The target is E2 family protein E from Pseudomonadota.

Target sequence: MLPSHDIEYLNAKAPGHQVTTEGGVICVLVPSYPLPKGFDRGASDLLIRLAPGYPDVPPDMWWFDPPVCRTDGVVIPATEAREGHLGRQWQRWSRHFTAGQWRSGIDSLQSYFALIRNELLKAAPGGS

Starting minibinder: NNNFSVRLTADEVAASARELIEHDGTNGLVDYQDFYDFARFRLGLSPDDAERLARVAGITRKSRLSEREVARAFAFLQ

Computed backbone of the complex, before any changes:
């Protein structure tokens, strides 16, 4: 079950979001998630999968369908994997927290969306 | 810059404040968590440094910040 503040955040900021369960994992789907400039599309469906120990267990991956690639064709690190979830095939993005960087009770889906956005901005051509 | 590990130019301070308000603002204001998460994940501060930045800038859990107030806070990173 998602914490109430995550539900509130999704309702406020992730229009059309869907929450389902697959294999004991909470799946948060954000359709047509907007992408910054520099990618081969303006939007892609975003999937976040949360382990049963969330928020004590931080998320460390997210998924896009269709795949998100740079316009210049340079490969984005740790995005080569493709995985089946919810009956669809997804491009996986993998980023891991170091010790102490995820603080349960403080960090949330709001925090994770902030990380995802930063990683997209860094991954774009000329990204900072 | 009060011994923060991240250093911003004046232009980066202004651009960061505008970016935060544009992406997370409601009626031109952001809350503590918006500010904290941006400092953590966009600017790359550690959790302790993001909390310290808020503290030295006088930002509390009840604060609501305009773009100008955010820029003033990020200016501690110059």
């Amino acid at each position: 079950m998602l914490p109430s503040h995550d539900i509130e955040y999704l309702n406020a900021k992730a229009p059309g979001h869907q929450v389902t369960t697959e294999g004991g994992v909470i799946c948060v789907l954000v359709p047509s998630y907007p992408l910054p400039k520099g990618f081969d599309r303006g939007a892609s469906d975003l999937l976040i999968r949360l382990a049963p120990g969330y928020p004590d267990v931080p998320p460390d991956m997210w998924w896009f369908d269709p795949p998100v690639c740079r316009t210049d064709g340079v490969v984005i690190p740790a995005t080569e994997a493709r995985e089946g979830h919810l009956g669809r095939q997804w491009q996986r993005w993998s980023r891991h927290f170091t010790a102490g960087q995820w603080r349960s009770g403080i960090d949330s889906l709001q925090s994770y969306f902030a990380l995802i956005r930063n990683e997209l901005l860094k991954a774009a051509p000329g990204g900072s | 810059n009060n011994n923060f590990s991240v250093r911003l130019t004046a232009d980066e301070v202004a651009a960061s404040a505008r970016e935060l308000i544009e992406h997370d603002g409601t009626n031109g204001l952001v809350d503590y968590q918006d500010f904290y998460d941006f400092a953590r994940f966009r600017l790359g501060l550690s959790p302790d440094d993001a909390e310290r930045l808020a503290r030295v800038a006088g930002i509390t859990r009840k604060s609501r910040l305009s773009e100008r107030e955010v820029a003033r806070a990020f200016a501690f990173l110059q």

All structures and binding effects described here are computed predictions, and none is an experimental measurement.

## Mutant 1: Tyr36→Val

Tyr36, on the binder's second helix, rests against target Ile106. The swap to valine is predicted to be beneficial, and this mutant becomes the reference, the best design so far, on which the next swap is made. Valine only grazes target Arg103. Elsewhere, binder Asp31 gains a hydrogen bond to target Gln110, while binder Asp48 loses its salt bridge to Arg103. These mixed changes do not clearly explain the gain.

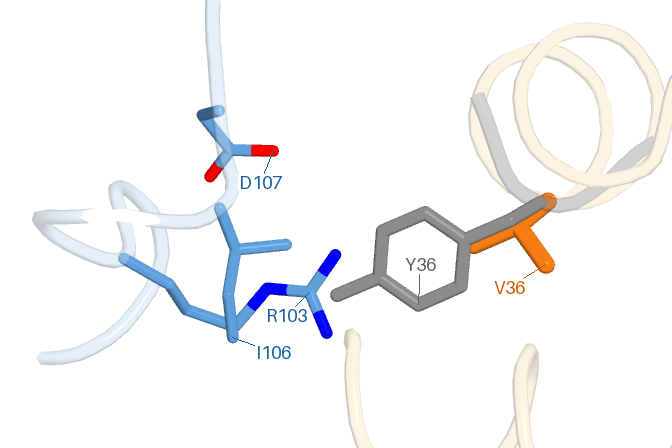
Tyr36→Val near target Arg103, Ile106 and Asp107, with the old side chain gray, the new one orange and target residues blue. In every panel, a dashed line is a polar contact in that particular model; the text goes by what most predictions agree on, which may be fewer bonds.

## Mutant 2: Arg40→Met

Binder Arg40 forms a salt bridge with target Asp107 and a hydrogen bond to the backbone of target Gln101, while lying near the like-charged Arg103. With methionine, predicted affinity falls sharply. The binder shifts, and Met40 merely brushes Gln101. Arginine's polar bonds apparently outweigh any repulsion it suffers.

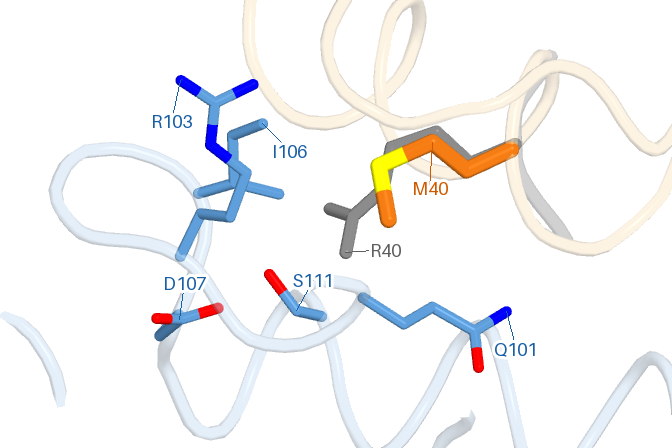
Arg40→Met beside target Gln101, Arg103 and Asp107.

## Mutant 3: Phe41→His

Binder Phe41 nestles among target Phe97, Gln101, Ser111, Ala114 and Leu115, with its backbone hydrogen-bonded to target Asn118. Histidine is computed to be strongly unfavorable. No reliable binding arrangement emerges, probably because a smaller, polar ring suits this largely hydrophobic patch poorly.

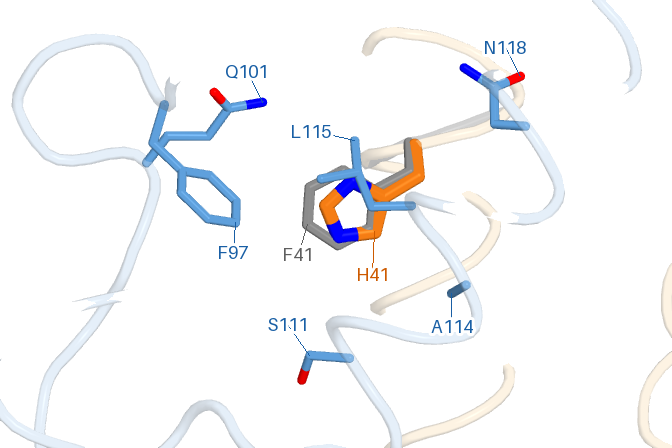
Phe41→His, overlaid on the reference pose, among target Phe97, Ala114 and Leu115.

## Mutant 4: Phe41→Ala

Alanine trims the ring that meets target Phe97 and Leu115 to a methyl group. The result is a large predicted loss, again without a dependable placement. Nonpolar character alone seems insufficient, and the patch probably needs bulk as well.

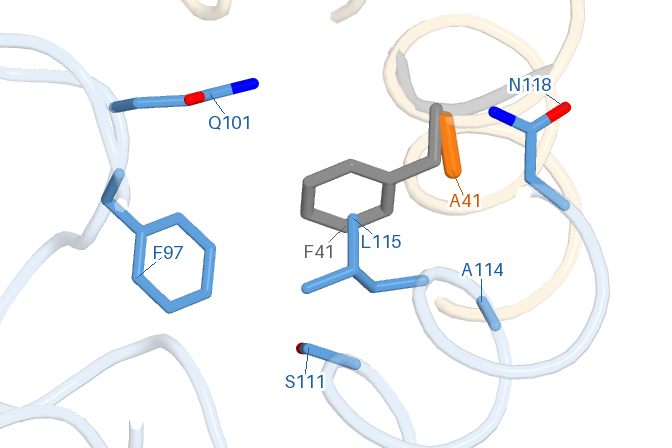
Phe41→Ala, overlaid on the reference pose, among target Phe97, Ala114 and Leu115.

## Mutant 5: Asp24→Tyr

Asp24, on the binder's first helix, contacts target Lys13 through a backbone hydrogen bond. Predicted affinity rises with tyrosine, and the swap is kept. Tyr24 lies against target Ala114 and Arg117 and hydrogen-bonds to the backbone of target Asn118. The ring likely helps by covering surface that the short aspartate leaves exposed.

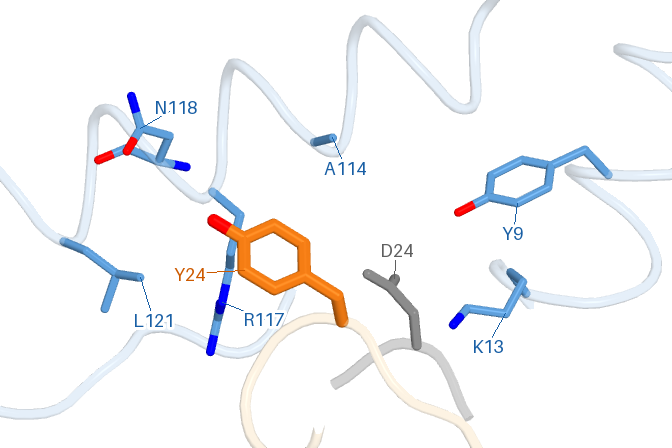
Asp24→Tyr with target Lys13, Ala114, Arg117 and Asn118.

## Mutant 6: Thr26→Ser

From a binder loop, Thr26 hydrogen-bonds to target Lys13. Serine is predicted to be neutral, and the reference keeps threonine. Ser26 hardly reaches the lysine, which suggests that this bond contributes little.

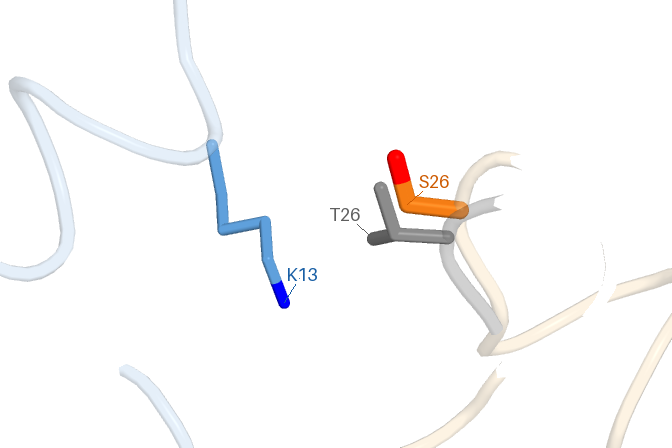
Thr26→Ser next to target Lys13.

## Mutant 7: Asp37→Pro

Binder Asp37 sits against target Ser111 and Ala114, hydrogen-bonding to the serine, close to the negative charge of target Asp107. The proline mutant ranks far worse and cannot be placed with confidence. Proline lacks the backbone NH used in helical hydrogen bonding, so it probably distorts the second helix.

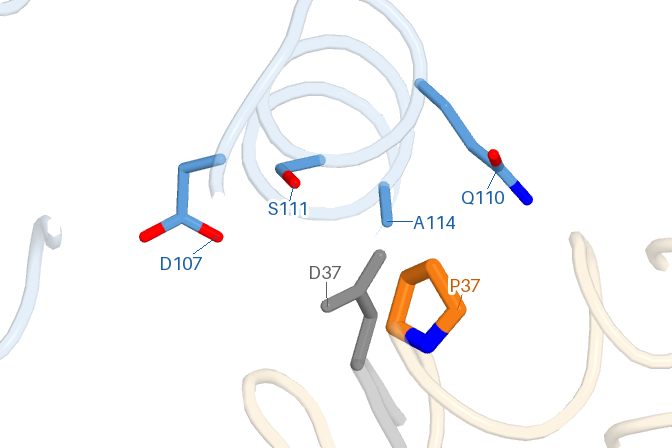
Asp37→Pro near target Asp107, Ser111 and Ala114.

## Mutant 8: Arg40→Gln

Glutamine replaces the binder arginine that links target Asp107 and Gln101. This swap is predicted to be severely deleterious, leaving the binding mode uncertain. Glutamine can donate hydrogen bonds, but like methionine it is uncharged and shorter than arginine, so charge and reach appear to matter.

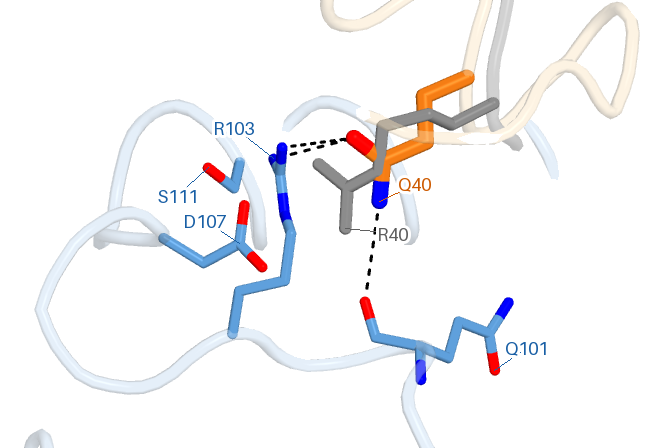
Arg40→Gln beside target Gln101, Arg103 and Asp107.

## Mutant 9: Asp37→Asn

Asparagine puts an amide in place of the binder carboxylate that bonds to target Ser111 near target Asp107. The swap is computed to be favorable and enters the reference. Asn37 still fits against target Ser111 and Ala114, though without the hydrogen bond. The likely benefit is relief of charge repulsion with little change in shape.

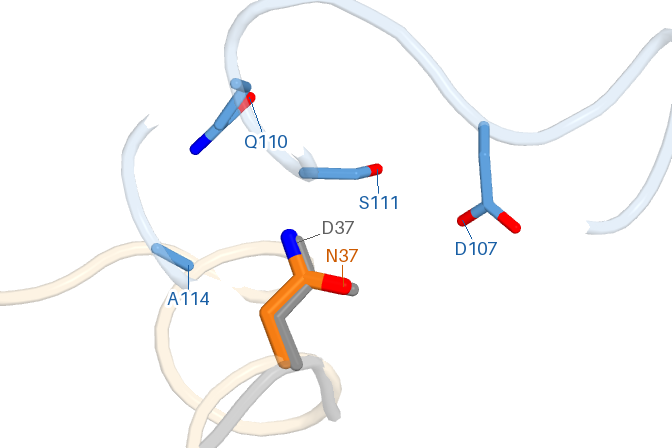
Asp37→Asn near target Asp107, Ser111 and Ala114.

## Mutant 10: Asn37→Arg

Binder Asn37, seated on target Ser111 and Ala114, now becomes arginine. Predicted affinity drops steeply, and no trustworthy complex results. A positive charge might complement target Asp107, but arginine is probably too long for this close approach.

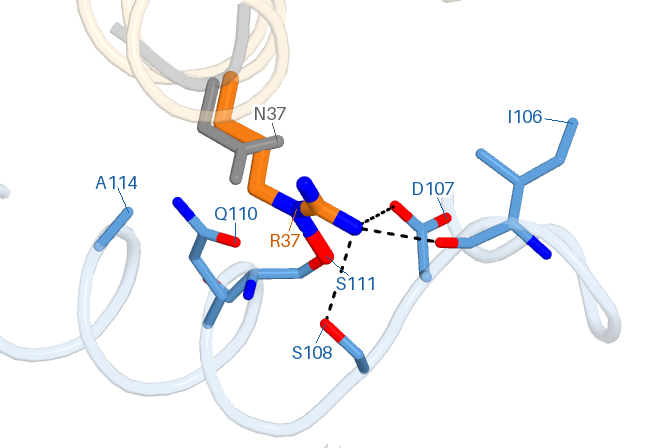
Asn37→Arg with target Asp107, Gln110, Ser111 and Ala114.

## Mutant 11: His23→Gly

On the first helix, binder His23 leans on target Arg117 and Leu121 and hydrogen-bonds to the arginine. Glycine brings a predicted loss. Little contact with Arg117 survives, and binder Tyr24 loses its bond to target Asn118. Lost side-chain contact and glycine's weak helix preference are both plausible causes.

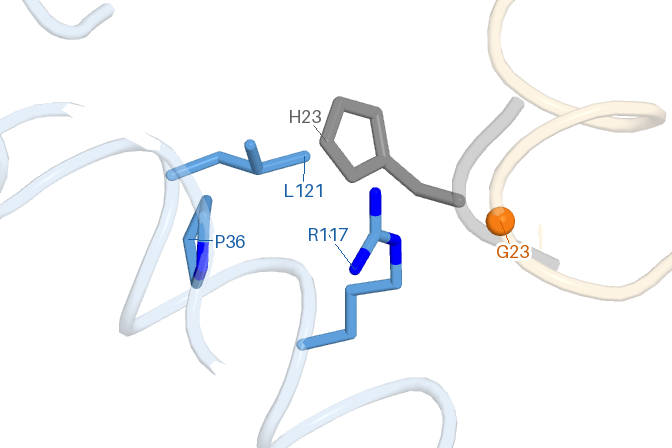
His23→Gly beside target Arg117 and Leu121.

## Mutant 12: Asp34→Thr

Asp34, on the binder's second helix, accepts a hydrogen bond from target Gln110. With threonine the design ranks far worse, and its position on the target is unresolved. The branched side chain may both miss Gln110 and sit poorly in the helix.

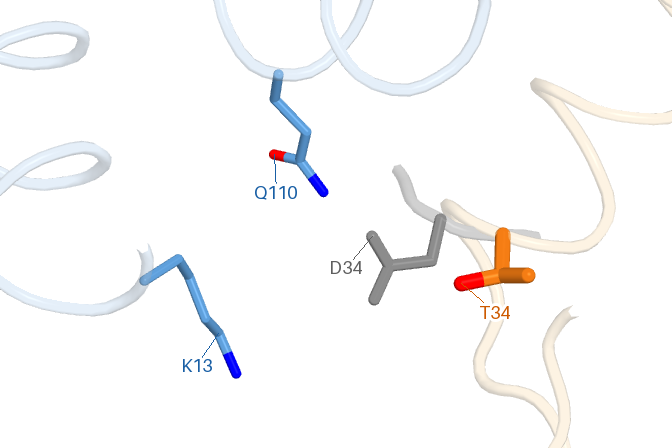
Asp34→Thr with target Lys13 and Gln110.

## Mutant 13: His23→Tyr/Tyr24→Glu/Val36→Arg/Phe41→Ala

In the reference, His23 touches target Arg117 and Leu121, Tyr24 covers target Ala114 and Arg117, Val36 has no lasting partner, and Phe41 occupies the hydrophobic patch. Together the swaps are predicted to be deleterious, and none is adopted.

Tyr23 still meets Arg117 and Leu121, and Arg36 reaches target Ile106 and forms a salt bridge with target Asp107. However, Glu24 offers only a backbone bond to target Lys13, and Ala41 touches only target Asn118. Losing the rings at 24 and 41 probably outweighs the new contacts, although the effects cannot be separated.

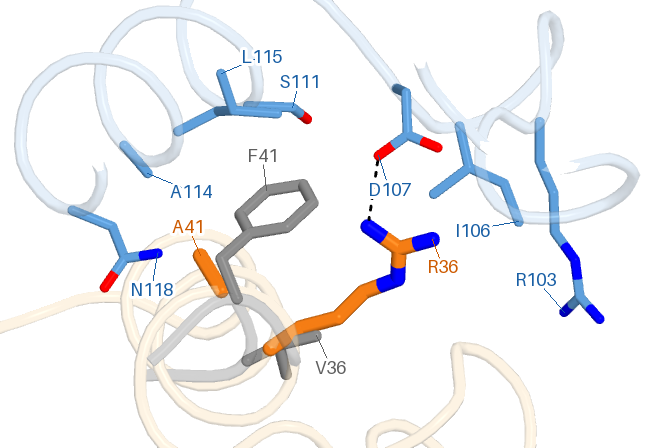
Val36→Arg/Phe41→Ala with target Ile106, Asp107, Leu115 and Asn118.

## Mutant 14: His23→Asp

Aspartate replaces the binder histidine lying against target Arg117 and Leu121. Predicted affinity is essentially unchanged, so histidine stays. Asp23 forms a salt bridge with Arg117, but contact with Leu121 disappears, as does the bond from binder Tyr24 to target Asn118. The gain and the losses seem to cancel.

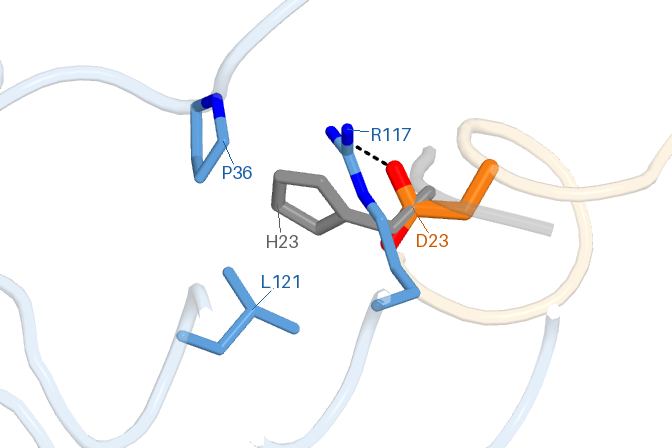
His23→Asp beside target Arg117 and Leu121.

## Mutant 15: His23→Tyr/Val36→Tyr/Ser66→Asp/Glu69→Thr

Of these binder residues, only His23 steadily contacts the target, at Arg117 and Leu121; Val36, loop residue Ser66 and Glu69 on the fourth helix do not. The combination yields a predicted gain and becomes the reference.

Tyr23 rests on Arg117, the restored Tyr36 meets target Ile106, and Asp66 and Thr69 have no lasting target partner. Binder Glu19 gains a salt bridge to Arg117, and binder Gln33 and Asn37 gain hydrogen bonds to target Ser111. No single swap can take the credit. Since valine ranks better at 36 in the starting design, tyrosine there may depend on its neighbors or simply be carried by the other swaps.

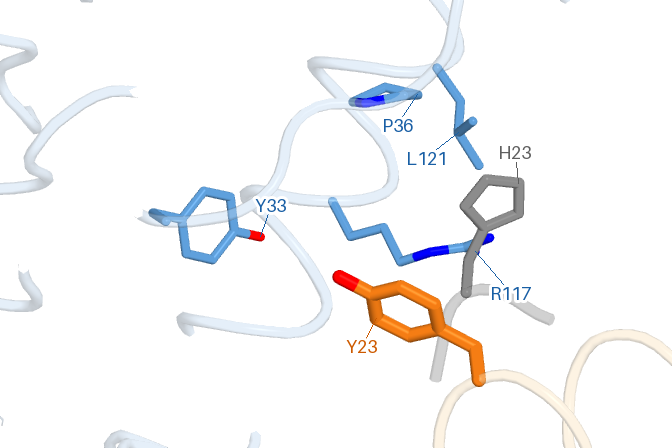
His23→Tyr with target Tyr33, Pro36, Arg117 and Leu121.

## Mutant 16: Asp34→Ser

Serine substitutes a hydroxyl for the binder carboxylate bonded to target Gln110. The swap is computed to be unfavorable. Ser34 retains the hydrogen bond, yet binder Tyr24 loses its contacts with target Lys13, Ala114 and Arg117. Taken with the threonine result, this suggests that aspartate's charge or geometry helps position the binder.

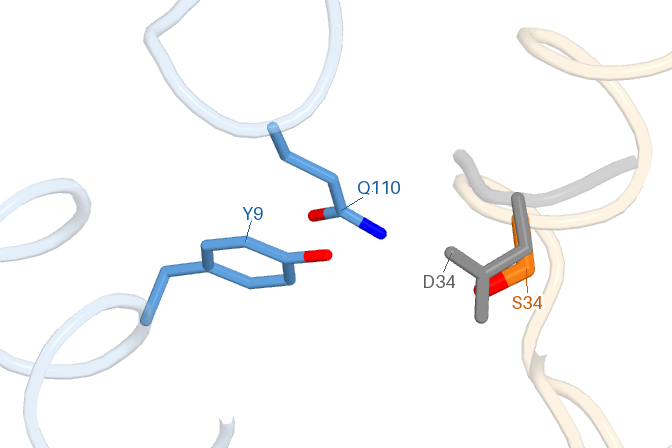
Asp34→Ser near target Tyr9 and Gln110.

## Mutant 17: Gln33→Glu

Binder Gln33 lies along target Gln110 and hydrogen-bonds to target Ser111. With glutamate, predicted affinity falls. The bond vanishes, and only a glancing contact with Gln110 remains. Glutamate lacks the amide's donor group, and its charge may be unwelcome near target Asp107.

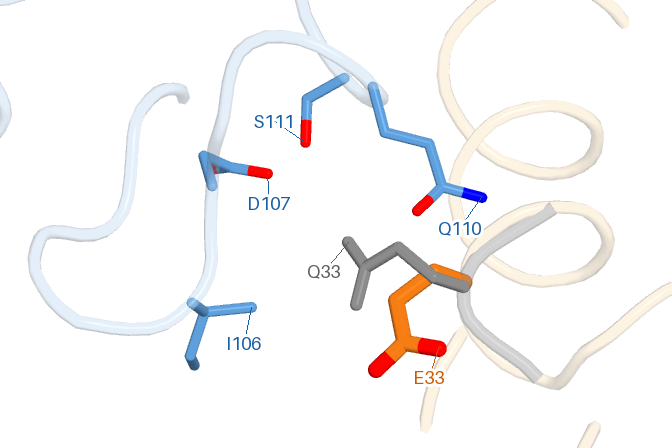
Gln33→Glu with target Asp107, Gln110 and Ser111.

## What the predictions favor

The best design is mutant 15, which ranks far better than the start. Its net changes are His23→Tyr/Asp24→Tyr/Asp37→Asn/Ser66→Asp/Glu69→Thr.

Final sequence: NNNFSVRLTADEVAASARELIEYYGTNGLVDYQDFYNFARFRLGLSPDDAERLARVAGITRKSRLDERTVARAFAFLQ

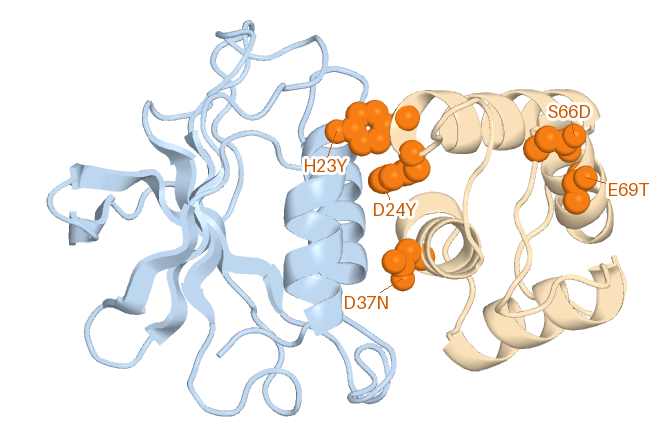
The final complex, with the target pale blue, the binder pale orange and side chains that differ from the start as orange spheres.

The predictions favor an interface carried by the binder's second helix. Position 41 calls for a large nonpolar ring against target Phe97, Ala114 and Leu115, and position 40 for an arginine reaching target Asp107 and the Gln101 backbone. Aspartate is preferred at 34, facing target Gln110, and neutral amides at 33 and 37, beside target Ser111.

On the first helix, tyrosine at 24 is favored over target Ala114 and Arg117, while 23 accommodates varied side chains that engage Arg117. Position 26 tolerates serine as well as threonine, and the preference at 36 is unsettled. The predictions argue against shrinking residue 41, neutralizing 34 or 40, placing acids at 33 or 37, introducing proline or a long arginine at 37, and reducing 23 to glycine.